Designing a minibinder against a DUF222 domain-containing protein

The target is a DUF222 domain-containing protein from Actinomycetes, and the sequence used here may represent just one domain of it.

Target sequence: MNTNDIGHAYEGLLRVAADLTSASLDQQERADTDWTLCHVALSDRLLADAAREVLAGRPPLVDNLPAMEPSAISSLIRSTTHEERVDLVRRNGAEFVDLLARTPEKDEDTPVRLRVFGRDGQHVTDGEMTWGELVRLRAESHLPGHAARLAGFLAAAQNREQRG

The binder is a helical miniprotein of 90 residues.

Starting binder sequence: MLDELFKGLEKVLTKFDPEKLFAFSYFAHQFKKGKGSDLENMERFLELLIKFYEKNKDKMTEEERKLLIELIKEVAEMVKEEKKKEKKKK

Folding the sequences together gives this model.
């Protein structure tokens, strides 16, 4: 599969996350940054597993609950530093992108079952889409959305430094 | 028209509740395909939009509130029209 867009999306997120290393974030901004990086790293793992199912010729089930689970995210935050979380997104993202690069274009049509959960573990919807559609959503909406939020924290921190 | 509303929604979600980016992107994608969701998916999306708006409206700018209200109205009309279609098929 073509990986240019998804690769650029990861680069954008990782660049902002690296810039946040030295930023003076407030408590909520730090909590949201930590949550975001852990969420992305855990969802990278889920999607790499799904990519392996696609390569094996099996339609995957993508269940996002493990990447939303408060105890899993809290445990990951407690066991890592910011820099380690950025590195985890980089490594897990690179593995996912490598699996996509090895995936034939015809497998973009593989049906994917979705189980979507919200932050509180509540079931949001069951859905279906193709593998190619799911990857495009991550590249065009999901990763850029997280990158934009983190960029907002960076800009706010810089603005506070200029005032103070 | 809907494309502009969904792009606006994405920006507001990014600001207030990025955890819902995937779920809302899924629904936006279904509408862009021209199929719309089935009635159950449309009703679920409407419910999520209303909850998101009510939770965050006091923190929104006037423009953000207007965008969300317009999107809620559009989705609500789609639900209403889909209910009419299901009654006619019976």
């Amino acid at each position: 599969m073509n990986t240019n867009d998804i690769g650029h999306a990861y680069e954008g997120l990782l660049r902002v996350a690296a810039d946040l290393t030295s930023a003076s974030l407030d408590q909520q901004e730090r909590a949201d940054t930590d949550w975001t990086l852990c969420h992305v790293a855990l969802s990278d793992r889920l999607l790499a597993d799904a990519a392996r199912e696609v390569l094996a010729g099996r339609p995957p089930l993508v269940d996002n609950l493990p990447a939303m689970e408060p105890s899993a995210i809290s445990s990951l935050i407690r066991s890592t530093t910011h820099e380690e979380r950025v590195d985890l997104v980089r490594r897990n993202g690179a593995e996912f992108v490598d699996l996509l690069a090895r995936t034939p274009e015809k497998d973009e049509d593989t049906p994917v079952r979705l189980r979507v959960f919200g932050r509180d573990g509540q079931h949001v919807t069951d859905g279906e889409m193709t593998w190619g559609e799911l990857v495009r959503l991550r590249a065009e909406s999901h990763l850029p959305g997280h990158a934009a939020r983190l960029a907002g924290f960076l800009a706010a921190a810089q603005n506070r430094e200029q005032r103070g | 028209m809907l494309d502009e509303l969904f792009k606006g929604l994405e920006k507001v979600l990014t600001k207030f509740d990025p955890e819902k980016l995937f779920a809302f992107s899924y629904f936006a994608h279904q509408f862009k395909k021209g199929k719309g969701s089935d009635l159950e998916n449309m009703e679920r999306f409407l419910e999520l939009l209303i909850k998101f708006y009510e939770k965050n409206k006091d923190k929104m700018t006037e423009e953000e509130r207007k965008l969300l209200i317009e999107l809620i109205k559009e989705v609500a009309e789609m639900v209403k029209e889909e209910k009419k279609k299901e009654k006619k098929k019976k």

The site on the target combines strands and helices. The strands present Leu114, Val116 and the stretch from Val124 to Thr130, with Arg119 in a nearby loop. The helices contribute Trp35, Met68 and a series of residues from Glu133 to Arg149. The binder lays its second helix across this surface, flanked by parts of its first and third.

All structures and changes in binding described here are computed, and none has been checked by measurement. Each round makes one or more substitutions in the current lead, meaning the best design so far, and is compared with it.

Round 1. E10D shortens an acidic side chain in the binder's first helix, where Glu10 only grazes the target's Glu140 and Ser141. Predicted affinity is essentially unchanged, and the starting design remains the current lead. Asp10 keeps a faint contact with Ser141. The charge is the same and the contact marginal, which probably explains why length matters little.

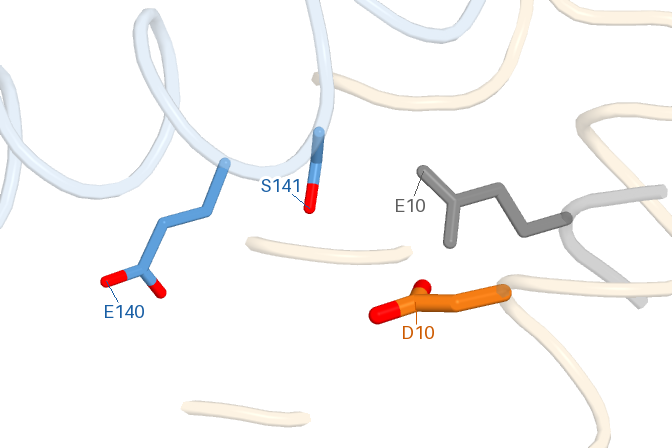
E10D is shown near the target's Glu140 and Ser141, with the old side chain in gray, the new one in orange and target residues in blue. Throughout, dashed lines are the polar contacts of just the one model drawn; some don't hold up in repeat predictions, and the text doesn't count them.

Round 2. E19L/F27Y changes two residues of the second helix. Glu19 rests against the target's Trp35 and Met68 and forms a salt bridge with Arg119, while Phe27 lies on the target's Thr125. The modelled interface deteriorates, and the pair is dropped. The variant has no reliable placement on the target, so its contacts cannot be read. A greasy leucine beside an arginine or an added hydroxyl against the strand could be responsible, but the two are not separated.

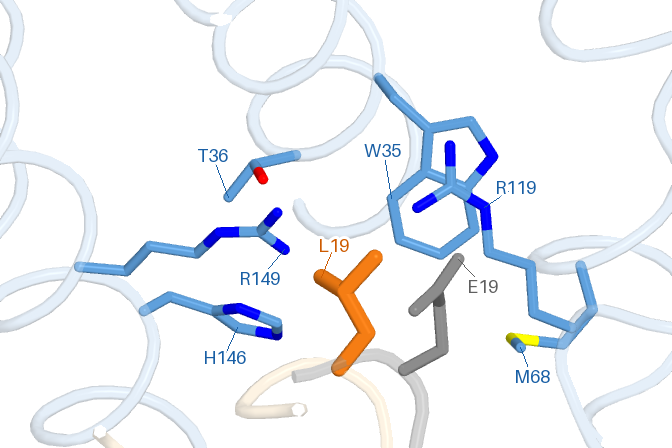
E19L is shown with the target's Trp35, Thr36, Met68, Arg119, His146 and Arg149.

Round 3. F16S replaces a large ring at the end of the first helix with a small polar group. Phe16 merely brushes the target's Arg149. Predicted affinity holds about level, and the current lead stays. Ser16 brushes Arg149 too, suggesting that the ring adds little there. Three contacts elsewhere disappear without evident cost: binder Phe22 with Leu114, His29 with Met129, and Arg44 with Val124.

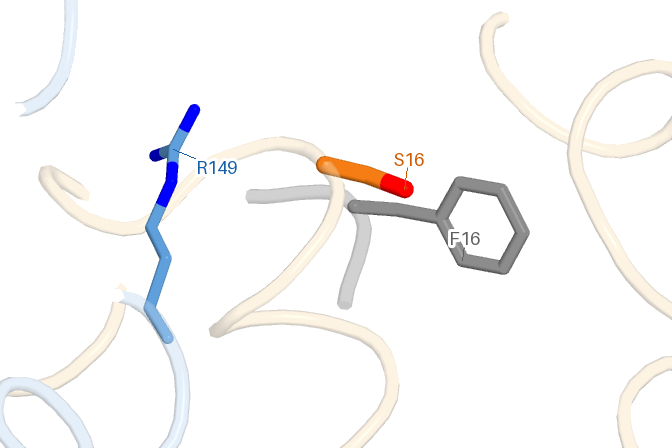
F16S is shown beside the target's Arg149.

Round 4. E19S puts a short, neutral side chain in place of the binder glutamate that touches the target's Trp35 and Met68 and pairs with Arg119. The modelled interface improves, and this variant becomes the current lead. Ser19 still sits against Trp35 and Arg119, but the salt bridge and the Met68 contact are gone. An exposed salt bridge often earns little, because both charges must give up water to form it. A small polar residue may simply fit this spot more easily.

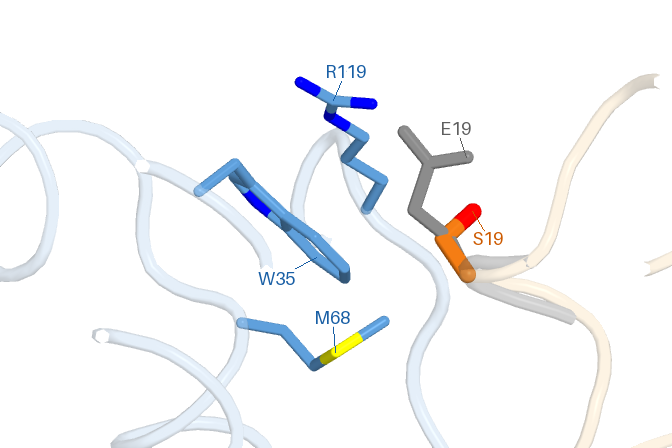
E19S is shown with the target's Trp35, Met68 and Arg119.

Round 5. P18A removes the proline near the start of the second helix, which leans on the target's Arg149. Predicted affinity is higher, so Ala18 joins Ser19 in the current lead. The alanine makes only light contact with the target's His146 and Arg149, so extra packing does not explain the gain. Releasing the proline's backbone constraint may let the helix settle better.

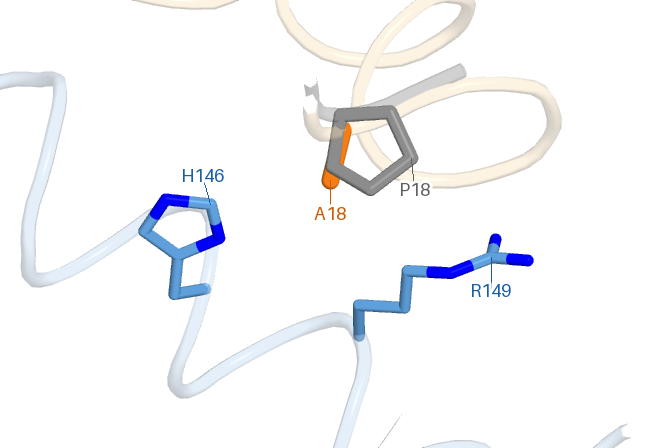
P18A is shown with the target's His146 and Arg149.

Round 6. A18V/F22W enlarges two binder side chains a helical turn apart. Ala18 lightly touches the target's His146 and Arg149, and Phe22 nestles among its Leu114, Val116 and Leu134. The modelled interface deteriorates sharply, and neither substitution is kept. No dependable bound structure emerges. Tryptophan may overfill the hydrophobic pocket, and branched valine may crowd the start of the helix, though either alone could account for the result.

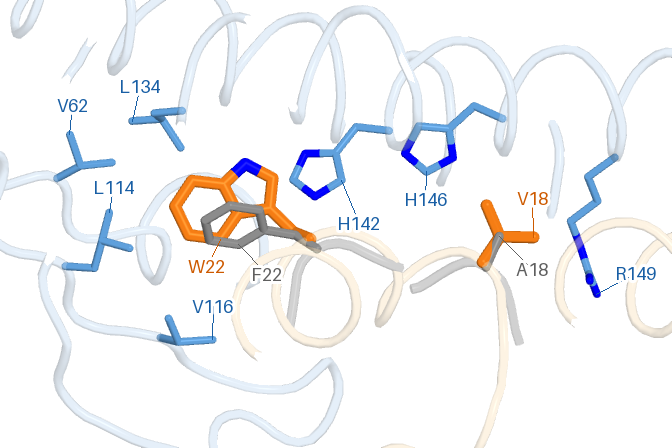
F22W and A18V are shown with the target's Val62, Leu114, Val116, Leu134, His142, His146 and Arg149.

Round 7. Y26R exchanges an aromatic residue in the middle of the second helix for a positively charged one. Tyr26 covers the target's Leu114, Thr125, Gly127 and Met129, and hydrogen bonds to the backbone of Glu128. Predicted affinity is much lower, and the tyrosine stays. The variant cannot be positioned with confidence. Glycine leaves room for a flat ring to lie close against a strand, and a flexible, charged arginine probably makes a poor cover for this largely nonpolar patch.

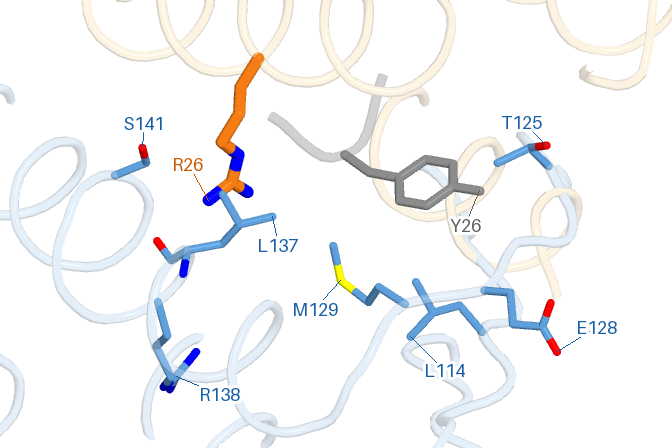
Y26R, with the variant laid onto the earlier design's pose, is shown with the target's Leu114, Thr125, Glu128, Met129, Leu137, Arg138 and Ser141.

Round 8. T14I/R44D alters both flanks of the interface. Thr14, in the first helix, contacts the target's Gly145, Ala148 and Arg149, with a backbone hydrogen bond to Arg149. Arg44, in the third helix, hydrogen bonds to the target backbone at His123 and Val124. The modelled interface improves, and both substitutions enter the current lead. Ile14 keeps the threonine's contacts, while Asp44 instead touches Thr125 and hydrogen bonds to it. Binder Glu10 loses a hydrogen bond to Ser141, and Phe22 loses contact with Leu114. Isoleucine plausibly suits the nonpolar glycine and alanine surface, and aspartate is a good partner for a hydroxyl, but the credit cannot be divided.

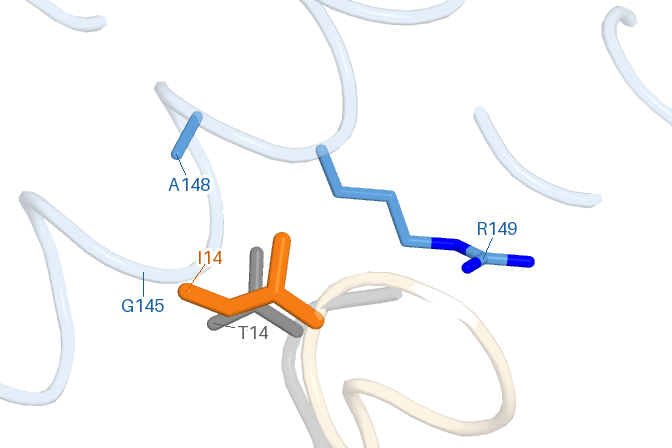
T14I is shown with the target's Gly145, Ala148 and Arg149.

Round 9. Q30K/N56Y adds a positive charge to the second helix and a ring to the third. Gln30 just reaches the target's Glu128, and Asn56 has no steady partner on the target. Predicted affinity is far lower, leaving the current lead in place. The complex is too uncertain to yield new contacts, and the sparse old ones do not explain the loss. A lysine near a glutamate is evidently no guarantee of a gain.

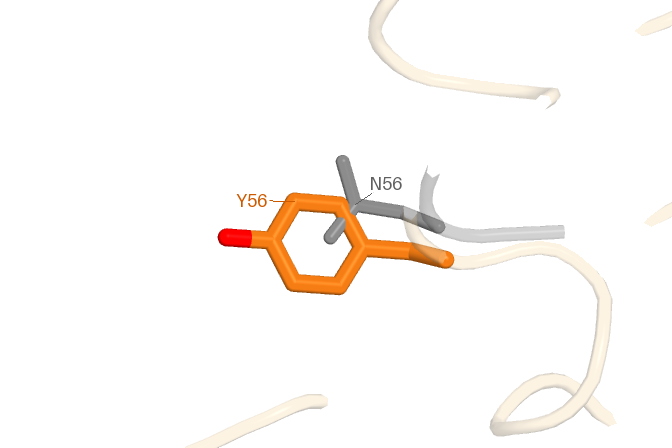
N56Y is shown with the variant laid onto the earlier design's pose, with no target residue close enough to draw.

Round 10. F16Y/H29Y introduces two tyrosines into the binder. Phe16 skims the target's Arg149, whereas His29 lies against its Met129, Glu133 and Leu137 and hydrogen bonds to Glu133. Here predicted affinity is higher, and both substitutions are carried forward. Tyr16 remains peripheral. Tyr29 keeps the Met129 and Glu133 contacts, hydrogen bond included, but leaves Leu137, and binder Tyr26 no longer touches Met129. A ring on methionine with a hydroxyl for glutamate makes Tyr29 the likelier contributor, although it is not tested alone.

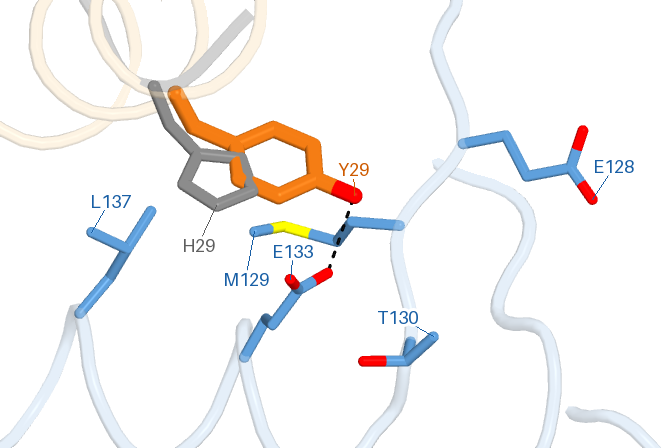
H29Y is shown with the target's Glu128, Met129, Thr130, Glu133 and Leu137.

Round 11. K89E reverses a charge near the end of the binder's fourth helix, where Lys89 makes no lasting contact with the target. The modelled interface is about as good as before, and the substitution is not adopted. Glu89 finds no partner either, so this charge probably faces solvent.

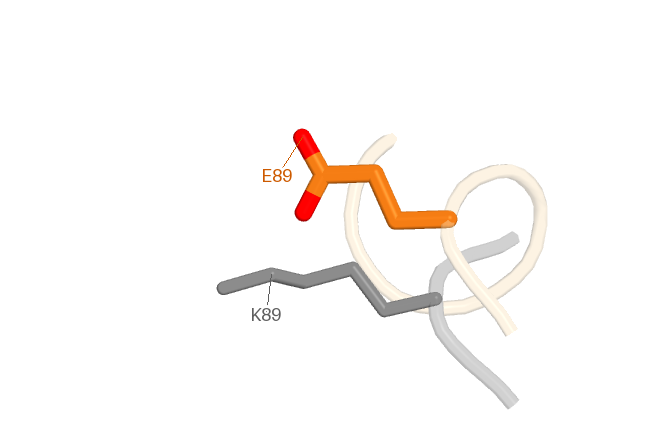
K89E is shown, with no target residue near enough to draw.

Round 12. S37T adds a methyl group in the loop between the binder's second and third helices. Ser37 does not consistently touch the target. Predicted affinity scarcely moves, and the current lead stands. Thr37 is also clear of the interface, and the loop appears to tolerate this conservative change.

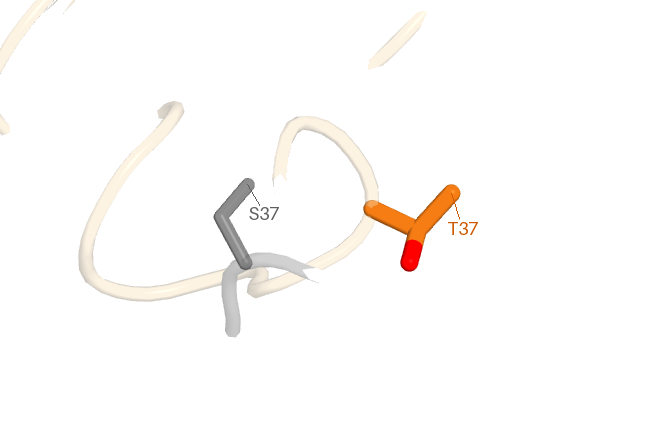
S37T is shown with the old binder laid onto the new pose, with no target residue close enough to draw.

Round 13. F24Y/F27M replaces two phenylalanines of the second helix. Phe24 has no stable target contact, while Phe27 spans the target's Val124 and Thr125. The modelled interface deteriorates greatly, and the pair is set aside. Tyr24 stays off the target, and Met27 touches only Thr125. Binder Asp44 loses both its packing and its hydrogen bond with Thr125, although Tyr26 regains Met129. The binder's hold on the strand around Val124 and Thr125 seems to loosen.

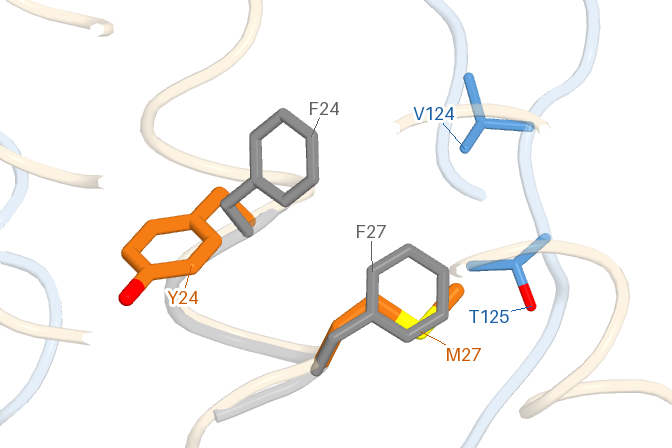
F27M and F24Y are shown with the target's Val124 and Thr125.

Round 14. F27M alone replaces the binder ring that lies across the target's Val124 and Thr125. Predicted affinity is lower, so Phe27 is retained. Met27 again misses Val124 and Tyr26 again reaches Met129, but Asp44 keeps its contacts. A slender methionine probably covers the strand less well than a broad ring. The larger loss in round 13 suggests that F24Y adds harm of its own, perhaps by disturbing the binder's internal packing.

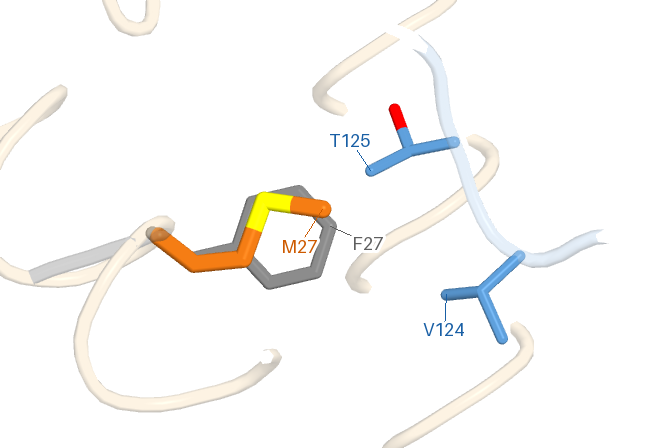
F27M is shown with the target's Val124 and Thr125.

Round 15. F27M/N56Y combines two binder substitutions, one at the ring touching the target's Val124 and Thr125 and one at an asparagine with no regular target contact. The modelled interface deteriorates, and neither is taken up. Met27 reaches only Thr125, Tyr26 picks up Met129, and Tyr56 stays clear of the target. The resemblance to round 14 suggests that F27M explains the loss. It also casts suspicion on Q30K in round 9, though that substitution is never isolated.

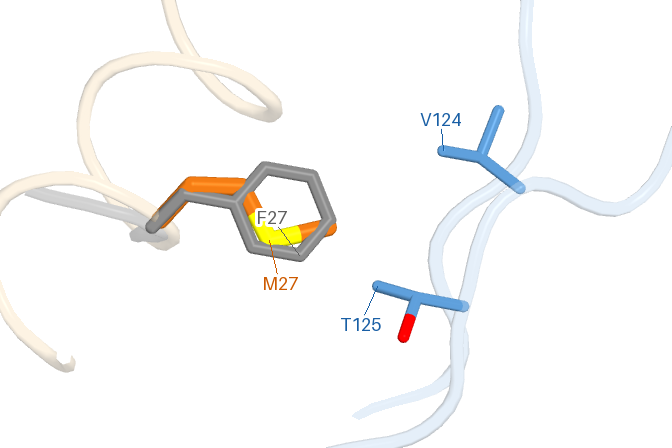
F27M is shown beside the target's Val124 and Thr125.

The best design overall is the one from round 10. It carries T14I/F16Y/P18A/E19S/H29Y/R44D, its modelled interface is confident, and its predicted affinity is much higher than that of the starting design.

Final binder sequence: MLDELFKGLEKVLIKYDASKLFAFSYFAYQFKKGKGSDLENMEDFLELLIKFYEKNKDKMTEEERKLLIELIKEVAEMVKEEKKKEKKKK

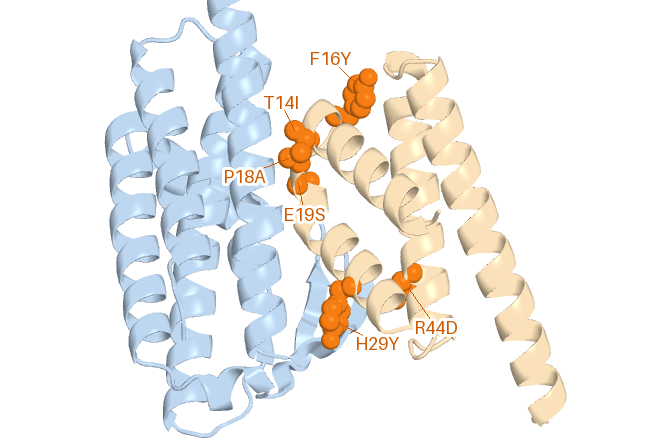
The whole final complex is shown with the target in pale blue, the binder in pale orange and the side chains that differ from the start as orange spheres.

For this target, the predictions favor an aromatic face on the binder's second helix. Phe22 sits among the target's Leu114, Val116, Leu134 and His142. Tyr26 lies over Leu114, Thr125 and Gly127 and bonds to the Glu128 backbone, and Phe27 covers Val124 and Thr125. Of these, positions 26 and 27 are supported by single substitutions. Tyr29 extends the face to Met129 and Glu133, while binder Leu21 meets Gly145 and His146, and Ser25 meets Leu137.

At the start of that helix, the predictions favor small residues: alanine at 18 beside the target's Arg149, and serine at 19 beside Trp35 and Arg119, where no salt bridge is needed. On the flanks they favor, as a pair, nonpolar Ile14 against the target's Gly145, Ala148 and Arg149, and Asp44 hydrogen bonded to Thr125. The changes tried at binder positions 10, 37 and 89, and serine at 16, make little predicted difference.

The predictions argue against arginine at binder position 26 and methionine at 27. They also counsel caution with E19L/F27Y, A18V/F22W, Q30K and F24Y, where the evidence comes only from paired substitutions.